Changing a nanobody one residue at a time against a RelE/ParE toxin

The starting design was a 114-residue nanobody (VHH) that sat across a mostly helical face of a type II toxin-antitoxin system RelE/ParE family toxin from Pseudomonadota. All structures and binding effects here are model predictions, and experiments might show otherwise.

Target sequence: MPRVDLTHDADDDLEKIFDHLARFDAKNAAAKVREIHRELSVLAQSPMIGRPLSGDIRELLIGKRPHGYTARYRYTRGGIVLILSIRSQRQG

Starting nanobody: QVQLVESGGGLVQAEGSLRLSCLVSGDIFDIYSLGWYRQAPGKQREFVARINSAGRTYYADSVRGRFTISKDNSKKTLYLQMGSLQPEDTAVYYCRLGIYRSYWGQGTQVTVSS

Predicted complex (target, then binder):
């Protein structure tokens, strides 16, 4: 099964998400970030579940509208699932 | 509030080993990247090792193969296992949580005698 790794940018995205949410509710912020990690871990078993975007880039929807997130990732055969970015689904 | 407390520093002879610990208070240990930095007298603080939220590790070239970063989520503790220590490793070692908005410990002194 492929490993799921985060790029520096994706890791930074998660920290920004936590910091933003924590201004309103620190307990909920931590829970949301843990949820994102759990959803990303699904890609270890099902790396092709995200919808294709361009080339080997795919997009995974995390959580339920309107409070969900979108992870863009790269997967190559026999390789690593590499999380490139994590963005809020809400475009405000 | 977030507090980082380093421990495990001390005086050791060259080729010796030490294990540094960093206890992180607060319910954010598993969310942020965690790292070790060091600052020798008269020098800039420099990167030593980092472990990101997914568990991926990174090392400065000067310590690769000699130092191992790890963490224990249940104990909310970050570790740095330092082996084959040399006098050039003498520094105050700092624990860091985060990359964009970061938190620092107060540091623990490591002194390696020849």

Numbering runs sequentially along each chain, without an antibody scheme. In CDR1, I28, I31 and Y32 gathered around the target's F18, D27 and D30 paired with its R34, and S33 hydrogen bonded to its D11 and E15. CDR2 reached the target's D5, L6 and D11, while CDR3 lay along its H8, E15 and K16. Each mutant carried one change in the nanobody and was compared with the parent sequence, meaning the best design up to that point.

Predicted affinity decreased following Y32→P in CDR1. The tyrosine had rested against the target's E15 and F18 and hydrogen bonded to D19, whereas the mutant could not be placed reliably. Proline restricts the backbone and lacks an amide hydrogen, so it may have distorted the loop.

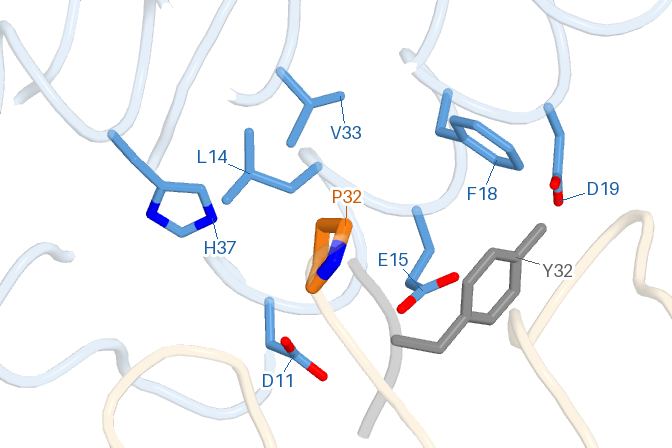
Y32→P near target E15, F18 and D19, with the old side chain gray, the new one orange and target residues blue. In every panel, a dashed line is a polar contact in that particular model; the text follows the consensus of the predictions, so the two can differ.

I31→A, also in CDR1, was likely a setback. The isoleucine had nestled against the target's F18, A30 and V33, and without it no trustworthy binding pose emerged. Alanine was presumably too short to cover this hydrophobic patch.

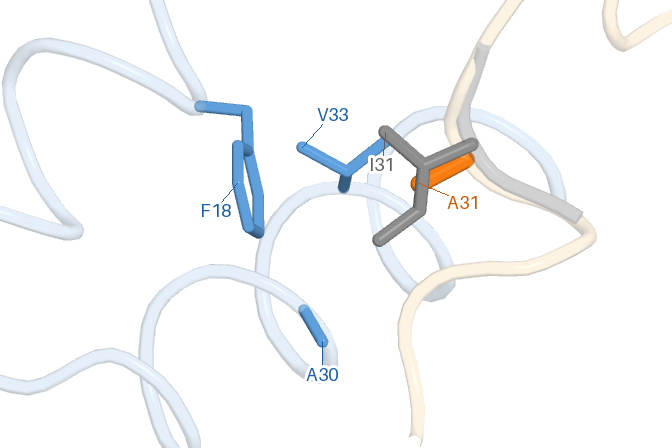
I31→A with target F18, A30 and V33.

With Y100→R in CDR3, computed binding came out far stronger, and this mutant became the parent sequence. Tyrosine had leaned on the target's K16. Arginine kept that contact, despite the like charges, and added a salt bridge to D12. Next door, the nanobody's I99 gained packing against D11, D12 and E15, so the benefit may have come partly from the loop settling onto this acidic helix.

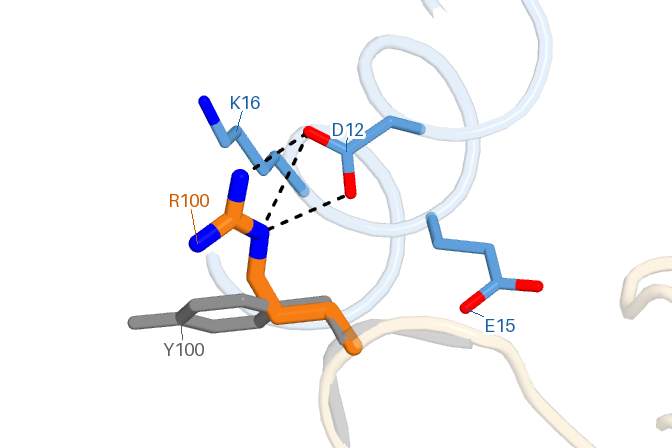
Y100→R with target D12, E15 and K16.

Modelled affinity following N52→Q in CDR2 turned out lower. In the parent sequence, asparagine lay against the target's D11. Glutamine did too, and also contacted L6 and hydrogen bonded to its backbone, but the nanobody's S33 lost a backbone hydrogen bond to E15. These contacts did not clearly explain the drop.

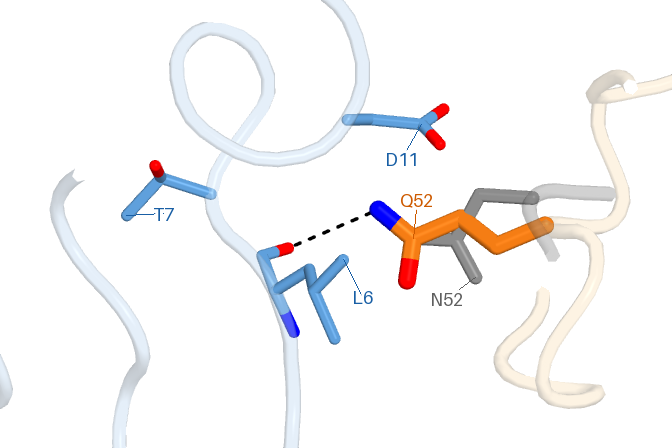
N52→Q with target L6, T7 and D11.

With R56→S in CDR2, the nanobody was predicted to bind much as before, so the parent sequence stayed. The arginine, originally salt bridged to the target's D5, by now only grazed it, and serine hydrogen bonded to that aspartate instead. A positive charge seemed dispensable here.

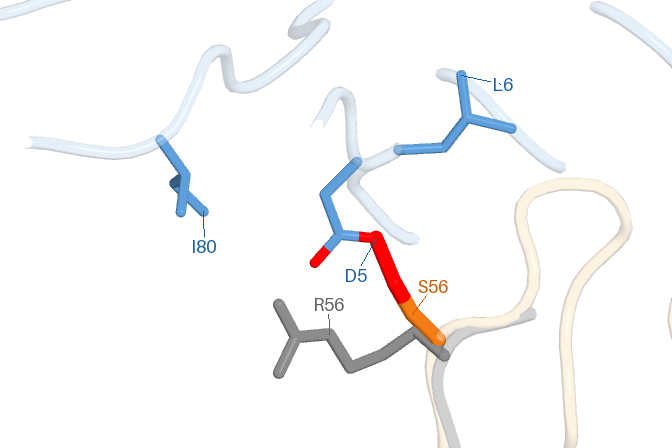
R56→S with target D5, L6 and I80.

D30→I in CDR1 was expected to weaken the complex greatly. The salt bridge to the target's R34 disappeared, and isoleucine merely brushed H37. Hydrogen bonds from the nanobody's D27 to R34, S33 to E15 and S53 to H37 went as well, suggesting that the charge pair helped hold a wider area in place.

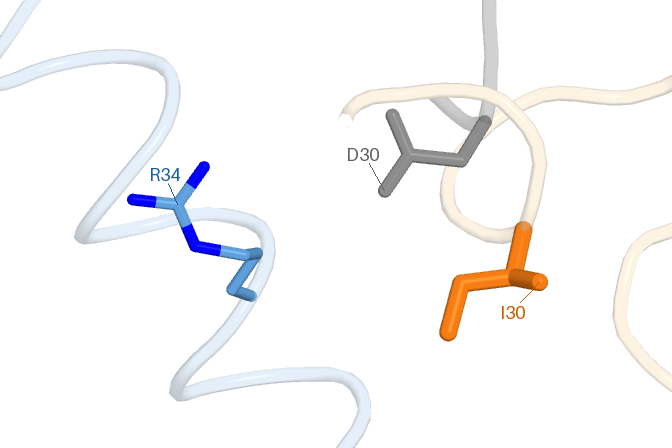
D30→I with target R34.

Relative to the parent sequence, predicted affinity fell after S53→H in CDR2. Serine had hydrogen bonded to the target's H37, while histidine only rested against it. The ring was probably a poor substitute for a small, well-placed hydroxyl.

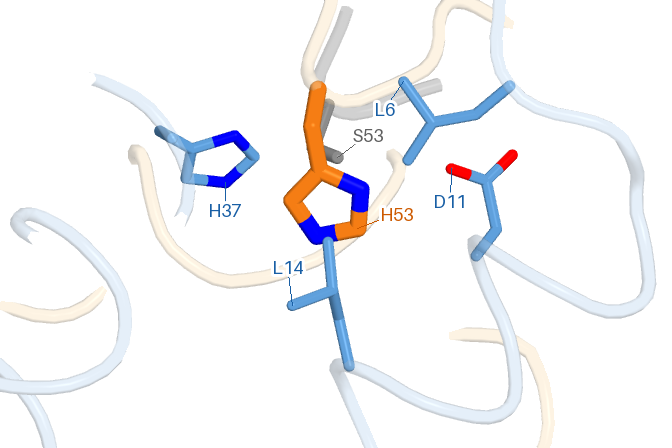
S53→H with target L6, D11, L14 and H37.

G98→V in CDR3 was likely a major setback. Glycine had made only a glancing contact with the target's E15, yet the valine mutant had no dependable pose. The loop may need the space or backbone freedom that glycine allows.

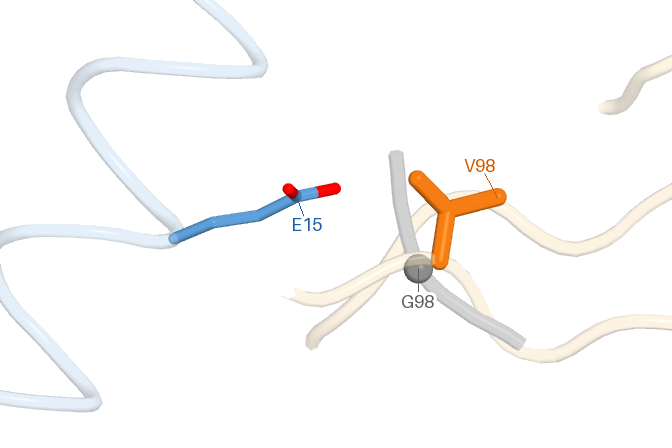
G98→V with target E15.

With N52→Y, binding was computed to be stronger than for the parent sequence, and the change was kept. Tyrosine preserved the contact with the target's D11 and extended to H8, both packing and hydrogen bonding there. The nanobody's S53 gained a backbone hydrogen bond to D11, although its R50 lost a salt bridge to D11 and its S33 lost the bond to E15. Glutamine had also cost that S33 bond without reaching H8, so the H8 contact plausibly made the difference.

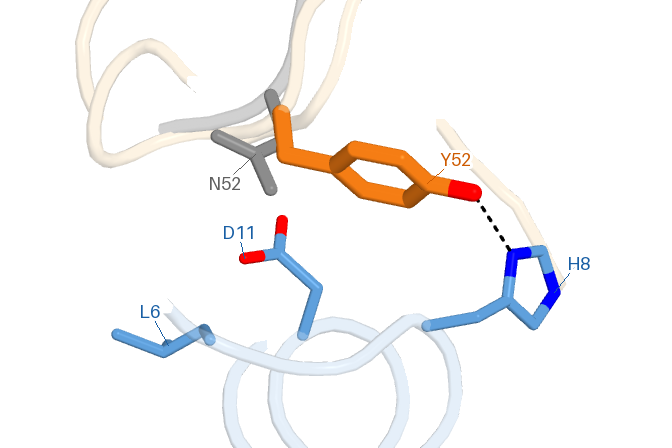
N52→Y with target L6, H8 and D11.

Predicted affinity following Y32→H turned out higher, making this mutant the new parent sequence. Histidine stayed against the target's E15 and F18 but gave up the hydrogen bond to D19. The contacts alone did not account for the gain, though a smaller ring might fit more comfortably without constraining the backbone as proline does.

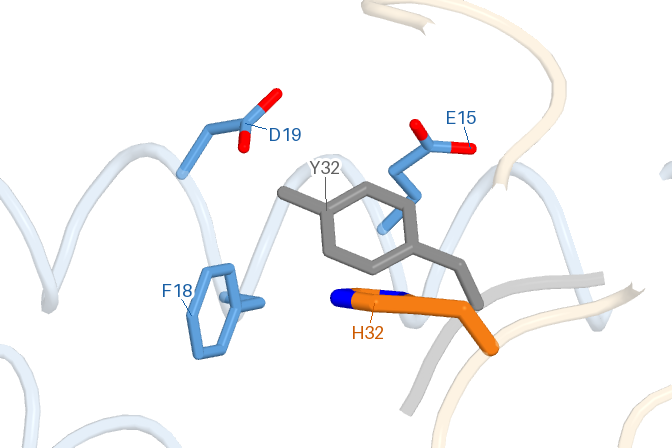
Y32→H with target E15, F18 and D19.

With R100→T, the nanobody might well bind just as before, and arginine was retained. Threonine replaced the salt bridge to the target's D12 with a hydrogen bond and kept the backbone bond to E15. It lost the packing on D12 and K16 but also removed the like charge beside K16, so the effects may have cancelled.

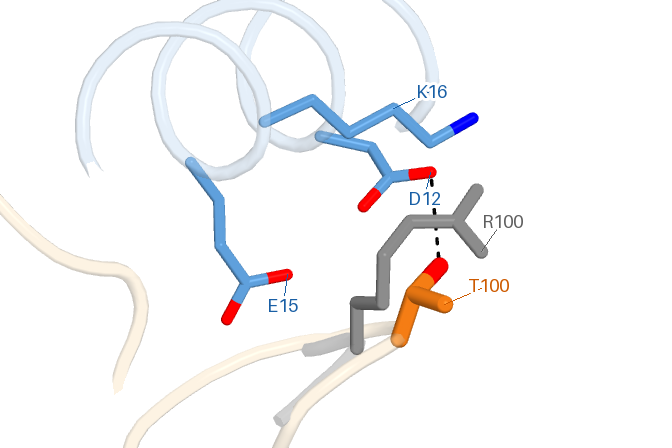
R100→T with target D12, E15 and K16.

I99→L in CDR3 was expected to leave the complex about as stable, and was not adopted. Both side chains lay on the target's H8 and D11, with the same backbone hydrogen bond to E15. Leucine also touched D12 and E15, to no evident benefit.

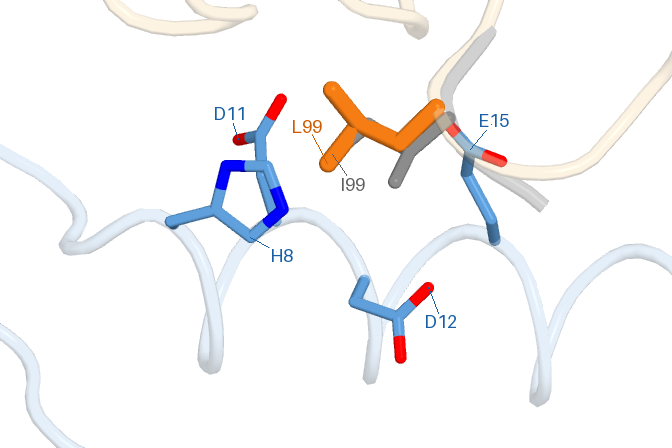
I99→L with target H8, D11, D12 and E15.

Modelled affinity was maintained following the reversion R100→Y, so the parent sequence stood. Tyrosine lost the salt bridge to the target's D12 but kept the backbone bond to E15 and spread over E15, K16 and D19. The nanobody's R101 also came near the target's like-charged R23. Arginine's large earlier advantage thus did not reappear, perhaps because the changes at 32 and 52 had made the interface less dependent on it.

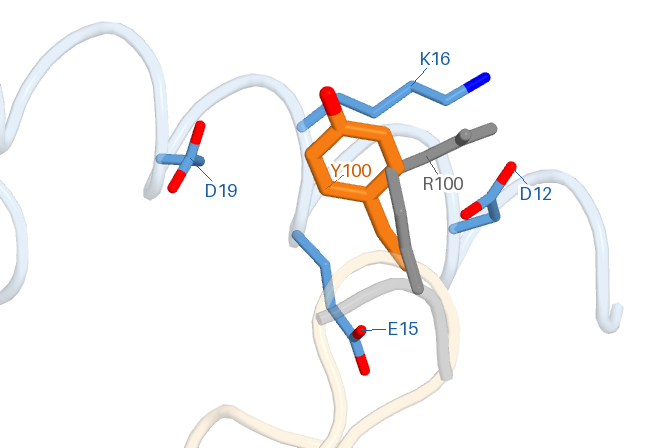
R100→Y with target D12, E15, K16 and D19.

D27→G in CDR1 was likely a wash, and aspartate stayed. Glycine lost the salt bridge to the target's R34 but preserved the backbone hydrogen bond to it. Of the nanobody's two aspartates facing that arginine, D30 appeared to matter more.

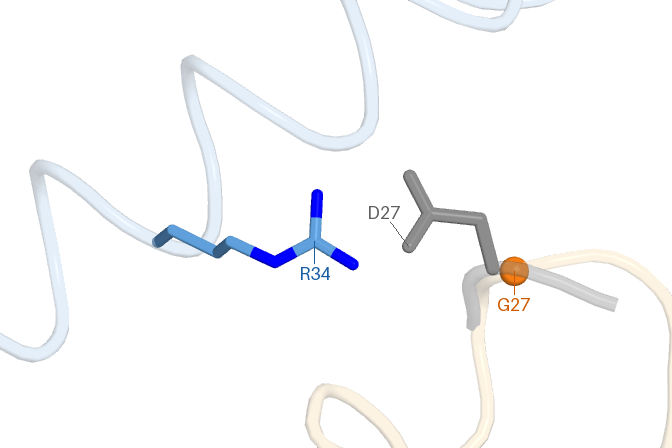
D27→G with target R34.

With A54→L in CDR2, predicted binding came out stronger, and the change was carried forward. Alanine had scarcely reached the target's V4, L6 and H37, whereas leucine settled against L6, H37 and L40. Filling this largely hydrophobic spot probably outweighed the loss of packing between the nanobody's H32 and the target's E15.

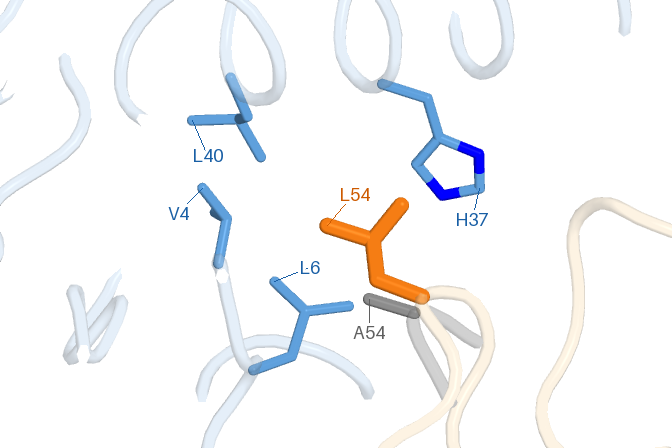
A54→L with target V4, L6, H37 and L40.

Computed affinity following L54→S turned out lower. Serine touched the target's D5 and L6 and hydrogen bonded to the L6 backbone, and the nanobody's H32 regained its E15 contact. However, the packing on H37 and L40 was gone, consistent with this site preferring nonpolar bulk.

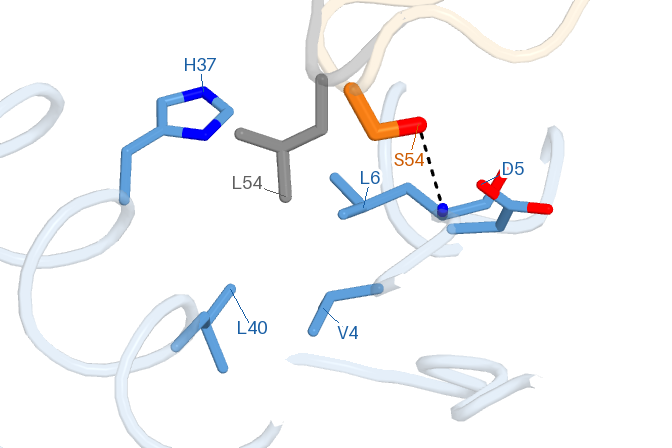
L54→S with target V4, D5, L6, H37 and L40.

With S53→R, the nanobody was predicted to bind far less tightly. Serine had hydrogen bonded to the target's D11 and H37. Arginine made a salt bridge and hydrogen bonds to D11 and pressed against L6, L14, E15 and H37, while the nanobody's S33 gained a bond to D11. Yet like histidine, it lost the hydrogen bond to H37, and its bulk may have crowded the site.

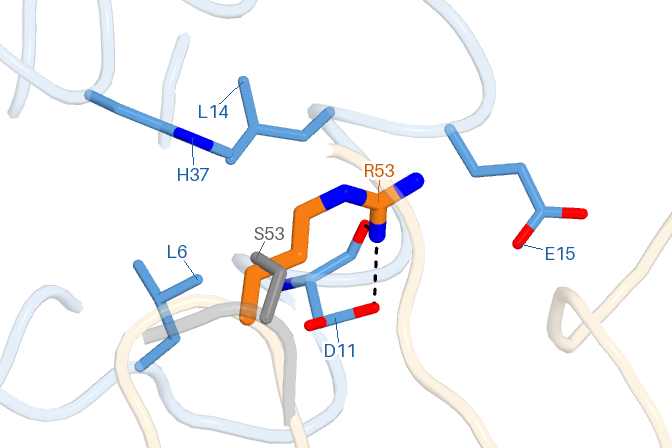
S53→R with target L6, D11, L14, E15 and H37.

The best design overall combined Y32→H, N52→Y, A54→L and Y100→R. It was predicted to bind far better than the starting nanobody, with a confidently modelled interface.

Final nanobody: QVQLVESGGGLVQAEGSLRLSCLVSGDIFDIHSLGWYRQAPGKQREFVARIYSLGRTYYADSVRGRFTISKDNSKKTLYLQMGSLQPEDTAVYYCRLGIRRSYWGQGTQVTVSS

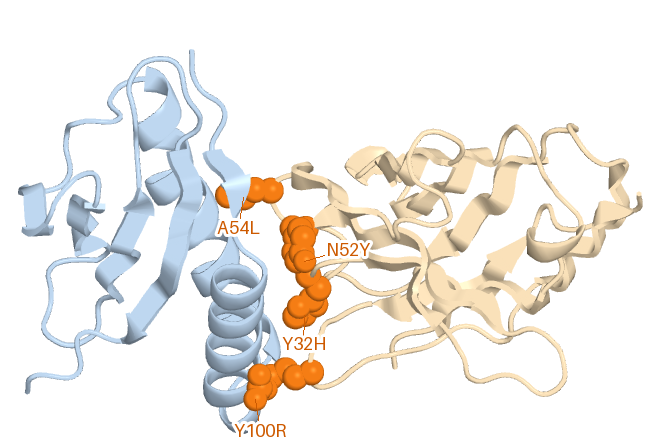
The whole final complex, with the target pale blue, the nanobody pale orange and the side chains that differ from the start as orange spheres.

For this target, the predictions favored covering two hydrophobic patches, with the nanobody's I31 on the target's F18, A30 and V33, and leucine at 54 on its L6, H37 and L40. Around these, they favored an acid at 30 facing R34, histidine at 32 against F18, tyrosine at 52 reaching H8 and D11, and a small serine at 53 bonding to D11 and H37. In CDR3, they favored glycine at 98, isoleucine or leucine at 99, and backbone hydrogen bonds to the target's E15. Arginine at 100 helped greatly at first, but threonine or tyrosine later did about as well, and positions 27 and 56 tolerated losing their charges. The changes they argued against were shrinking 31 or 54, making 30 hydrophobic, proline at 32, glutamine at 52, and added bulk at 53 or 98, even when it brought a new salt bridge.